# Nanobody variants against the immunity protein Imm1

The target is the immunity protein Imm1 from Actinoplanes, possibly a single domain of it. The site is a face of β-strands bordered by loops, with many acidic side chains. Structures and binding outcomes alike are predictions, with designs ranked by a model's interface score.

Target sequence: MRGDSHYSRDHQLGAAMGAWAASRDSPIQTELDGPLDGDELQHIWMLTISGDHLEAVVTLFRGARAEVTVVWFSAKEDGVYTGRGTGLTPGRLTEMLEGIAVMERGGAAPAWLRPVAES

Starting nanobody: QLQLVESGGGLVQAGGSMRLSCAASGTGFIFVMGWHRQAPGKQRELVARIGDRRTDYDDSVKGRFTISRDNTKNTVYLQMNSLKVEDTAVYYCAAYNIDPNPDDVTQIYWGQGTQVTVSS

In silico complex, binder last:
Amino acid sequence: MRGDSHYSRDHQLGAAMGAWAASRDSPIQTELDGPLDGDELQHIWMLTISGDHLEAVVTLFRGARAEVTVVWFSAKEDGVYTGRGTGLTPGRLTEMLEGIAVMERGGAAPAWLRPVAES
Amino acid sequence: QLQLVESGGGLVQAGGSMRLSCAASGTGFIFVMGWHRQAPGKQRELVARIGDRRTDYDDSVKGRFTISRDNTKNTVYLQMNSLKVEDTAVYYCAAYNIDPNPDDVTQIYWGQGTQVTVSS
Repeated sequence: MRGDSHYSRDHQLGAAMGAWAASRDSPIQTELDGPLDGDELQHIWMLTISGDHLEAVVTLFRGARAEVTVVWFSAKEDGVYTGRGTGLTPGRLTEMLEGIAVMERGGAAPAWLRPVAES
Repeated sequence: QLQLVESGGGLVQAGGSMRLSCAASGTGFIFVMGWHRQAPGKQRELVARIGDRRTDYDDSVKGRFTISRDNTKNTVYLQMNSLKVEDTAVYYCAAYNIDPNPDDVTQIYWGQGTQVTVSS
């Protein structure tokens, strides 16, 4: 199979997300659903992240793409944040996931997560 | 798509209690629900929000309002006690939903609102 790099990349991304999820300590809890298969499903993995200060969902789609939603209960910057990743590598995906963990620890939201208007 | 249906609003005397309900139906994954309110001439403001493990309240309602959720019914409740005239507003249910369609961004869905009027 000559250049089906999206298939290989998507498997690598799923593995990277699973490894990140498995290495979480309290207060972060994770639930990973996938791989989702059959009928050419639109997404192939879904990771739910729950902490003391946020709840987030990361959805991996075929073609090295991700969608992220974070509901952040920060006293200073609470609200809903969304972001996307395209052309993802395992390293970039791991960096995005670590950015969510930084928010849980009280750090700043990463630049790729943008607040969503709540009105 | 997701539809939110609020109920329970009305007229109540100051010091009274009222319970709001909001049922969600439709497709997608709802991971956070909440209540907002908008008084005449003011911006819509958060009242309470409930996720998987966490609740959050505006300071003005802490100790008086309680948010709860029944995930088997996709329903959120707001128990409002010790109501004040200042609590008079239209109360909106909100839900944060993940659509499985890869071209969609996660959206906040709003109910139509229910009027709460607290008389002195």

Numbering is sequential along each chain, not by an antibody scheme. Each trial mutates the working design, the best so far, and is compared with it.

## Trial 1: G51K and D103K

G51 in CDR2 grazes target E55, and D103 in CDR3 grazes target R84. Replacing both with lysine is predicted to be harmful. The variant has no reliable modelled pose, so contacts cannot explain the loss.

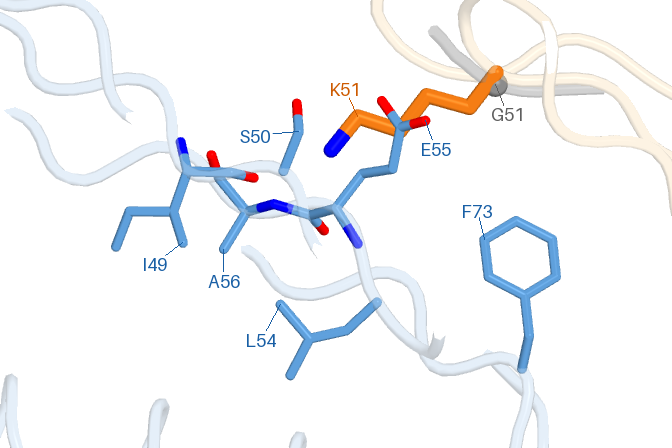
G51K overlaid on the earlier pose near target E55 and F73, with the old side chain gray, the new one orange and target residues blue. These views use one predicted model apiece and draw its polar contacts as dashes; some don't hold up in repeat predictions, and the text doesn't count them.

## Trial 2: D56E and Y96V

D56 in CDR2 rests on target F73, near the like-charged target D78. Y96 in CDR3 contacts target V80 and hydrogen-bonds to target E118. The variant is far superior by the score and becomes the working design.

E56 and V96 keep the packing, while the like-charge contact, the hydrogen bond and binder R49's salt bridge to target E118 disappear. Eased repulsion or a better fit for the smaller valine may explain the gain, but neither mutation is isolated.

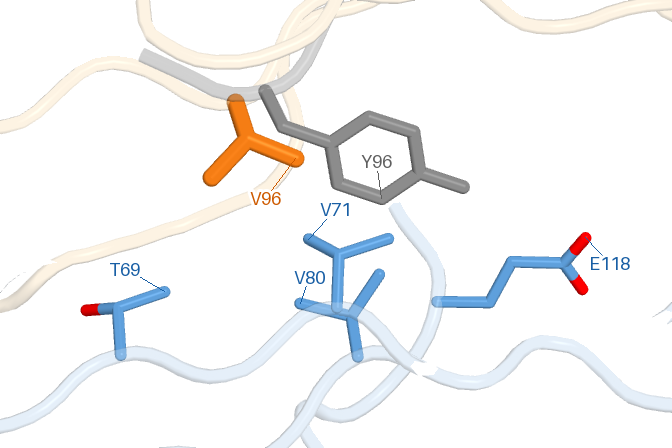
Y96V beside target V71, V80 and E118.

## Trial 3: G51L and D58A

In CDR2, G51 lightly touches target E55 and F73, and D58 has no steady partner. The pair is predicted to be harmless but brings no gain and is not kept. L51 packs against target E55, V71 and F73, a benefit perhaps offset by the loss of binder D52's backbone hydrogen bond to target E55.

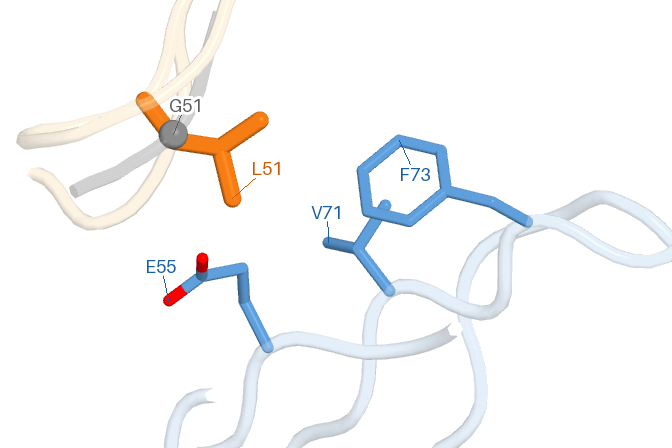
G51L with target E55, V71 and F73.

## Trial 4: V32L and D99L

V32 in CDR1 sits against target V71 and F73, while D99 in CDR3 brushes target F61. By the score, the double leucine variant is inferior. L32 retains only target V71, and L99 merely skims target F61 and E67, so the added hydrophobic bulk seems to buy no packing.

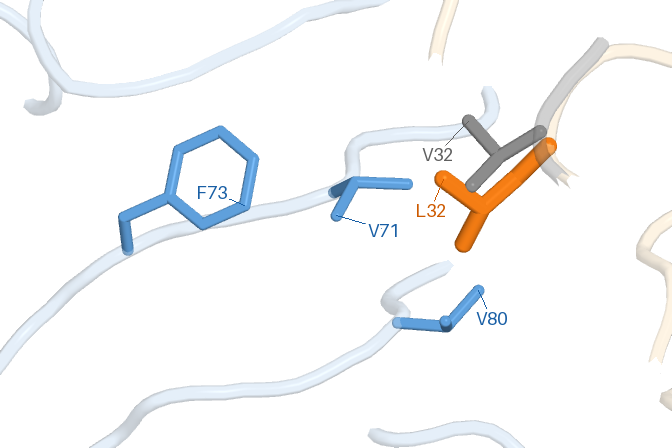
V32L near target V71, F73 and V80.

## Trial 5: P100Y and D104N

In CDR3, P100 has marginal contact with target Q42, H43 and F61, as does D104 with target R84. The mutations are predicted to be helpful, and both are carried forward. Y100 lies against target H43 and M46, and the backbone of N104 hydrogen-bonds to target R84. Either could account for the gain.

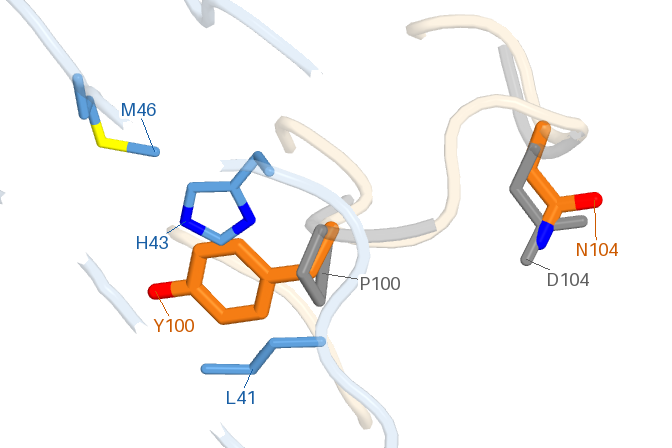
P100Y and D104N, with target L41, H43 and M46.

## Trial 6: Y100P and P102A

Y100, against target H43 and M46, reverts to proline. P102, which contacts target Q42, F61 and R65 and bonds through its backbone to target R84, becomes alanine. The result is superior by the score and is the new working design.

A102 has no steady contact, but P100 now nestles against target H43, T59 and F61. Elsewhere, binder L46 and R49 gain hydrogen bonds to the backbone of the target's F73–K76 stretch. Removing the rigid proline at 102 may let CDR3 and the whole nanobody settle differently.

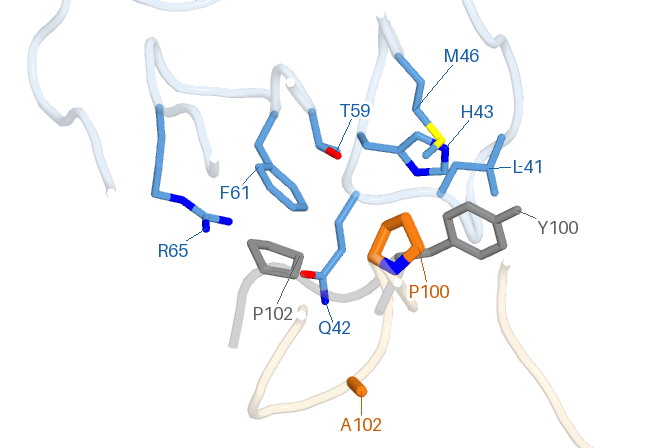
Y100P and P102A among target Q42, H43, T59, F61 and R65.

## Trial 7: I98Q and P100S

I98 in CDR3 covers target V57 and T69, and P100 meets target H43, T59 and F61. These polar replacements are predicted to be very harmful. Q98 gains hydrogen bonds to target T59, T69 and the E67 backbone, but S100 only grazes target F61. The new bonds apparently cannot replace nonpolar packing and proline's stiffness.

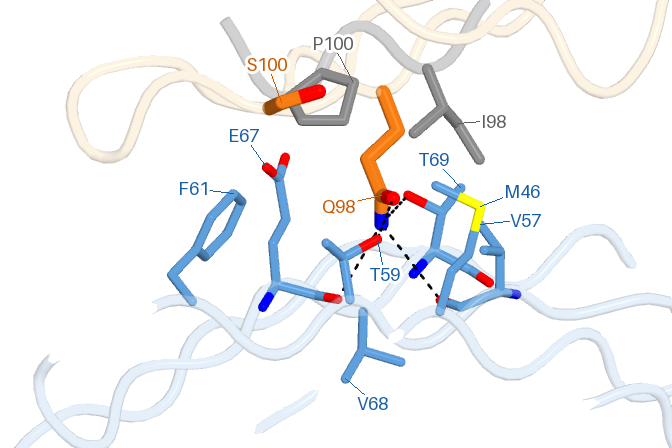
I98Q and P100S with target V57, T59, F61 and T69.

## Trial 8: F31T and D58Y

F31 in CDR1 lies across target E55, A56, V57, T69 and V71, and D58 now forms a salt bridge with target K76. The score places this variant far below the working design. T31 scarcely reaches target V57 and V71, and Y58 has no steady partner. Losing both the ring's broad cover and the charge pair is the likely cost.

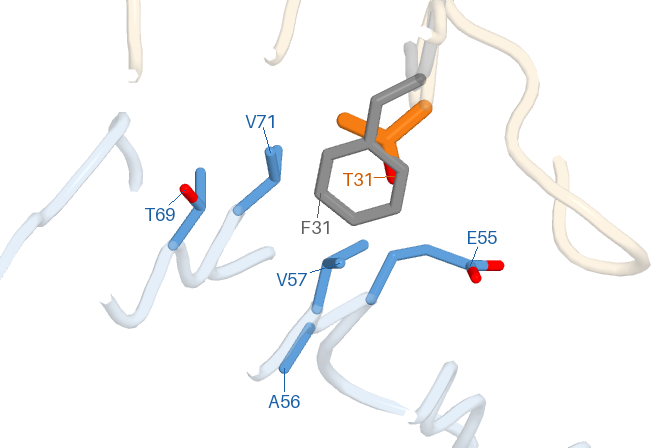
F31T over target E55, V57, T69 and V71.

## Trial 9: F31E and D58V

F31, on the target's strands, becomes glutamate, and D58, paired with target K76, becomes valine. The predicted harm is large, and no dependable pose emerges. A carboxylate would plausibly be ill suited to a partly hydrophobic patch beside target E55, and valine cannot form a salt bridge.

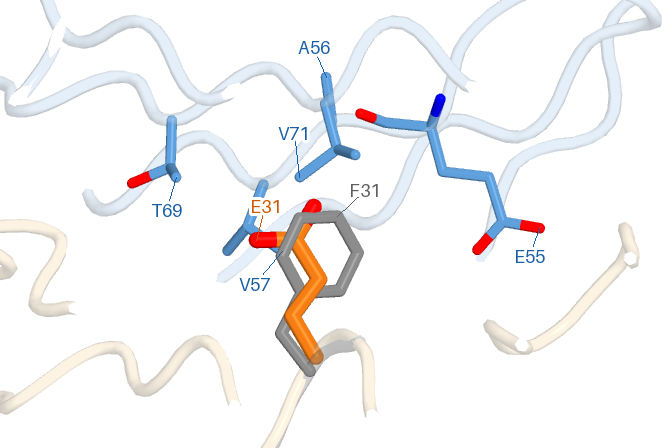
F31E overlaid on the earlier pose near target E55, V57 and V71.

## Trial 10: R53G and I108E

R53 in CDR2 lies along target Q29 and S50, hydrogen-bonding to Q29 and, through its backbone, to target E55. I108 in CDR3 contacts target D78, V80 and V116. The variant is far inferior by the score and cannot be placed with confidence. Possibly glycine gives up too much contact, or glutamate is repelled by target D78.

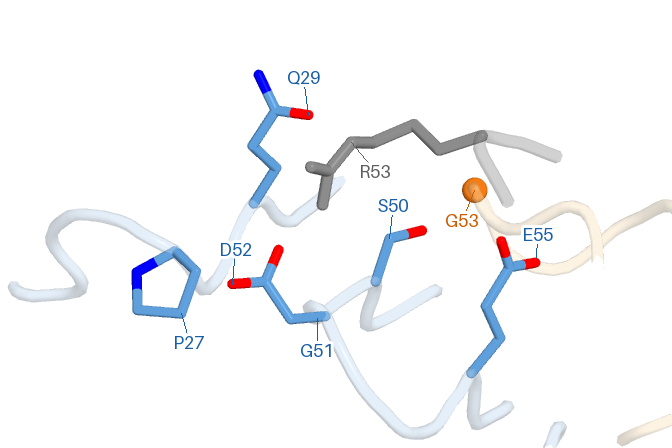
R53G overlaid on the earlier pose near target Q29, S50 and E55.

## Trial 11: F31R and N101Y

F31 spans the target patch around V57 and V71, while N101 in CDR3 brushes target Q42. This pair is predicted to be strongly harmful. Y101 reaches target L41, but R31 keeps only target V57. Arginine's long, charged chain seems a poor substitute for a flat hydrophobic ring.

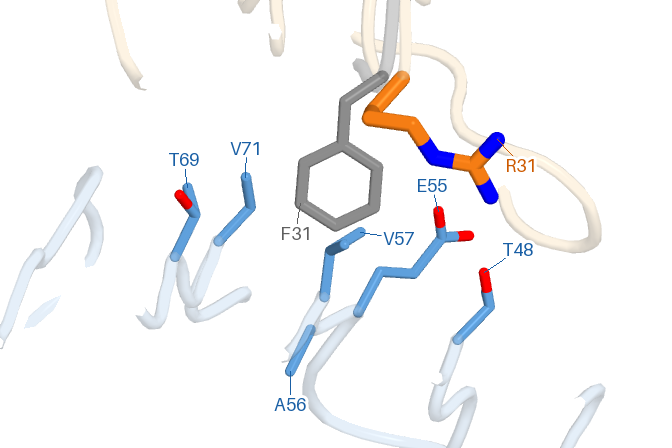
F31R with target E55, V57, T69 and V71.

## Trial 12: R49Y and P100Q

R49 in CDR2 hydrogen-bonds to the target backbone at W72, F73, A75, E77 and D78. P100 rests on target H43, T59 and F61. The mutations leave the design far inferior by the score.

The pose shifts, with Y49 against target E55, V71 and F73 and Q100 against target L41 and H43. Tyrosine cannot reproduce arginine's fan of hydrogen-bond donors, which probably contributes.

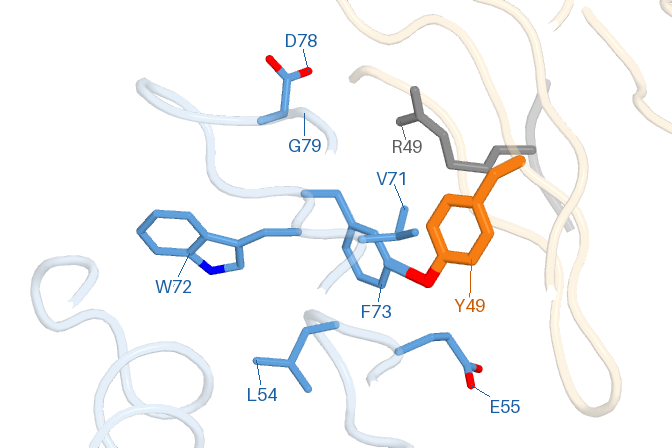
R49Y beside target V71, W72, F73 and D78.

## Trial 13: N101S and I108V

N101 hardly touches target Q42, and I108 sits against target D78, V80 and V116. The score is essentially unchanged, so the working design stays. S101 has no steady contact, V108 keeps target V80, and binder T106 gains a hydrogen bond to target T82. A smaller hydrophobic residue at 108 appears sufficient.

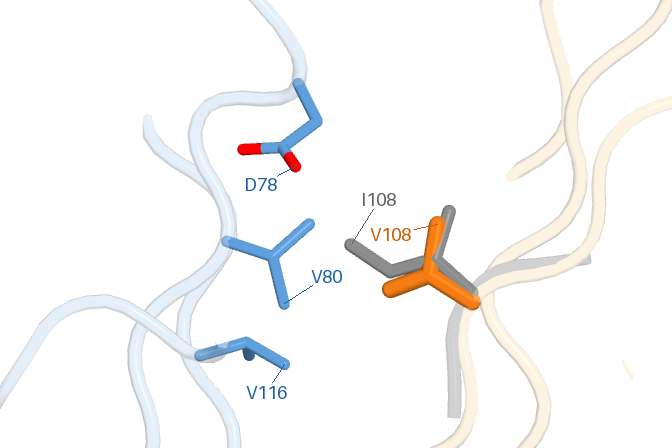
I108V with target D78, V80 and V116.

## Trial 14: D52T and V105D

Binder D52 in CDR2 lies near the like-charged target E31 and bonds through its backbone to target E55. V105 in CDR3 leans on target E67. Together the mutations are predicted to be very harmful.

Locally they look attractive: T52 hydrogen-bonds to target S50 and E55, and D105 forms a salt bridge with target R84. However, binder L46 and R49 lose bonds to the target backbone, which may outweigh these gains.

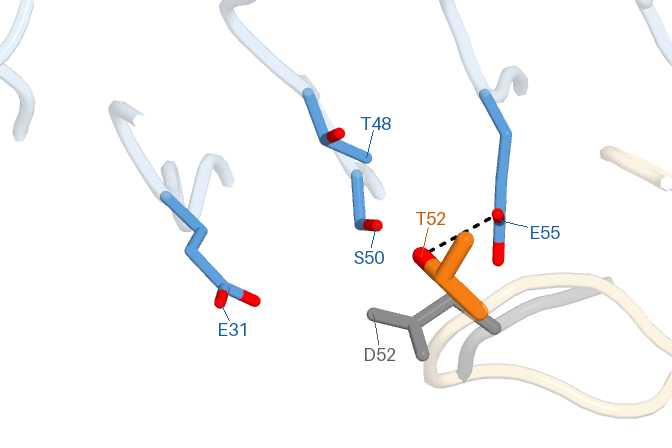
D52T among target E31, T48, S50 and E55.

## Trial 15: R53D and V105L

R53 engages target Q29, S50 and E55, and V105 contacts target E67. By the score, the variant is far inferior. L105 preserves its contact, whereas D53 loses arginine's interactions and puts a negative charge near target E55, making it the likelier cause.

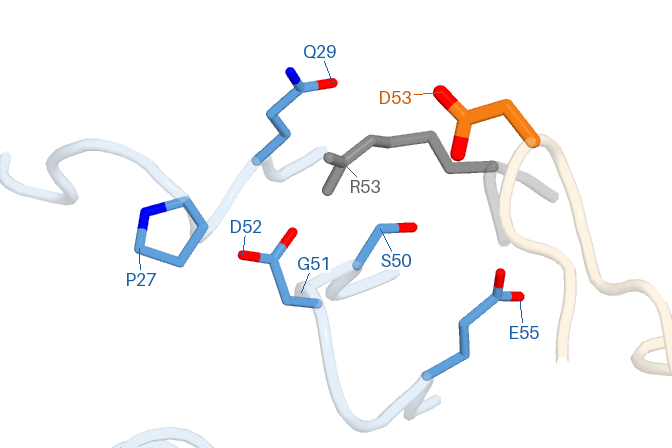
R53D near target Q29, S50 and E55.

## Trial 16: I50V and P100W

I50 in CDR2 grazes target F73, and P100 meets target H43, T59 and F61. The pair is predicted to be harmful. V50 has no steady contact, while W100 covers target M46, T59 and F61 and hydrogen-bonds to T59. Binder L46 and R49 lose bonds to the target backbone, perhaps because the bulky ring alters the fit.

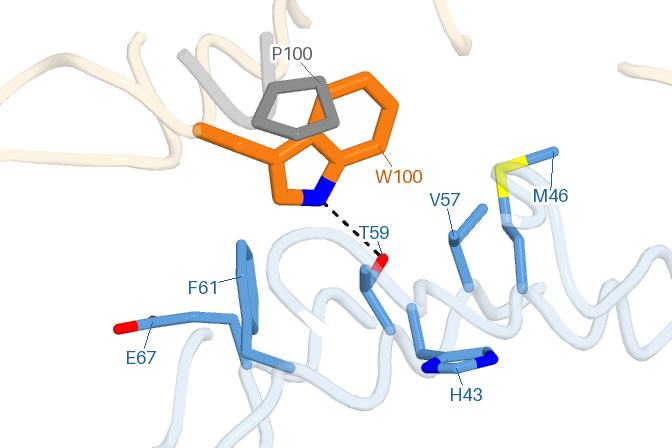
P100W with target H43, M46, T59 and F61.

## Trial 17: F29Y and G51S

F29 in CDR1 skims target M46 and V57, as G51 does target E55 and F73. This variant is far inferior by the score. Y29 packs against target M46 and S51 hydrogen-bonds to target E55, while binder V32, L46 and R49 lose contacts around target W72–K76. These trades do not clearly explain so large a drop.

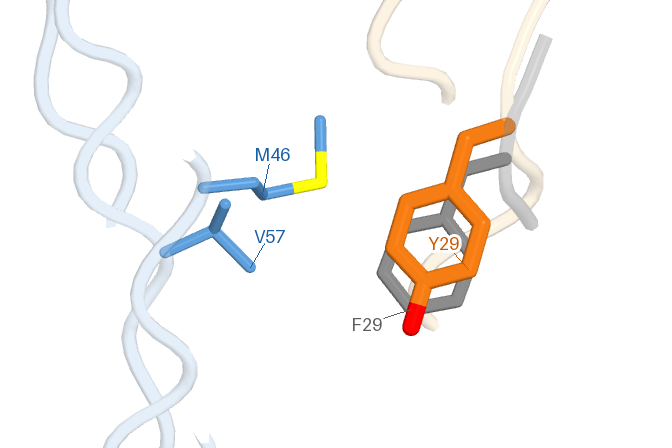
F29Y beside target M46 and V57.

## The best design

The working design from trial 6 ranks highest, far superior to the start by the score, with a confidently predicted interface. It carries D56E, Y96V, P102A and D104N.

Final sequence: QLQLVESGGGLVQAGGSMRLSCAASGTGFIFVMGWHRQAPGKQRELVARIGDRRTEYDDSVKGRFTISRDNTKNTVYLQMNSLKVEDTAVYYCAAVNIDPNADNVTQIYWGQGTQVTVSS

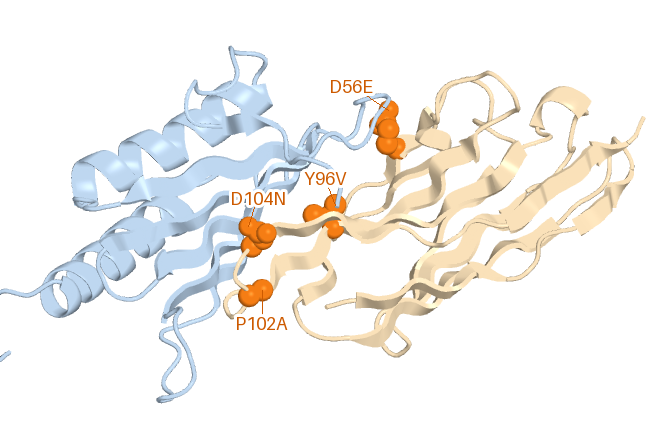
The final complex, with the target pale blue, the binder pale orange and side chains that differ from the start as orange spheres.

## What Imm1 wants from a binder

Because mutations come in pairs, preferences at single positions are inferences. On the target's strands, the predictions favor nonpolar binder side chains: an aromatic F31, an aliphatic I98, compact valines at 32 and 96, and isoleucine or valine at 108. They also favor P100 when accompanied by A102 and N104.

Around that core, they favor arginine at binder position 49 to hold the backbone of target W72–D78, and at 53 to reach target Q29 and S50. Binder E56 rests on target F73, while binder L46 and D58 engage target K76.

The predictions disfavor small polar or charged residues at binder position 31, polar replacements at 98 and 100, and acids at 53, 105 or 108. New hydrogen bonds or added bulk tend not to help when existing contacts with the target's W72–D78 stretch are lost in exchange.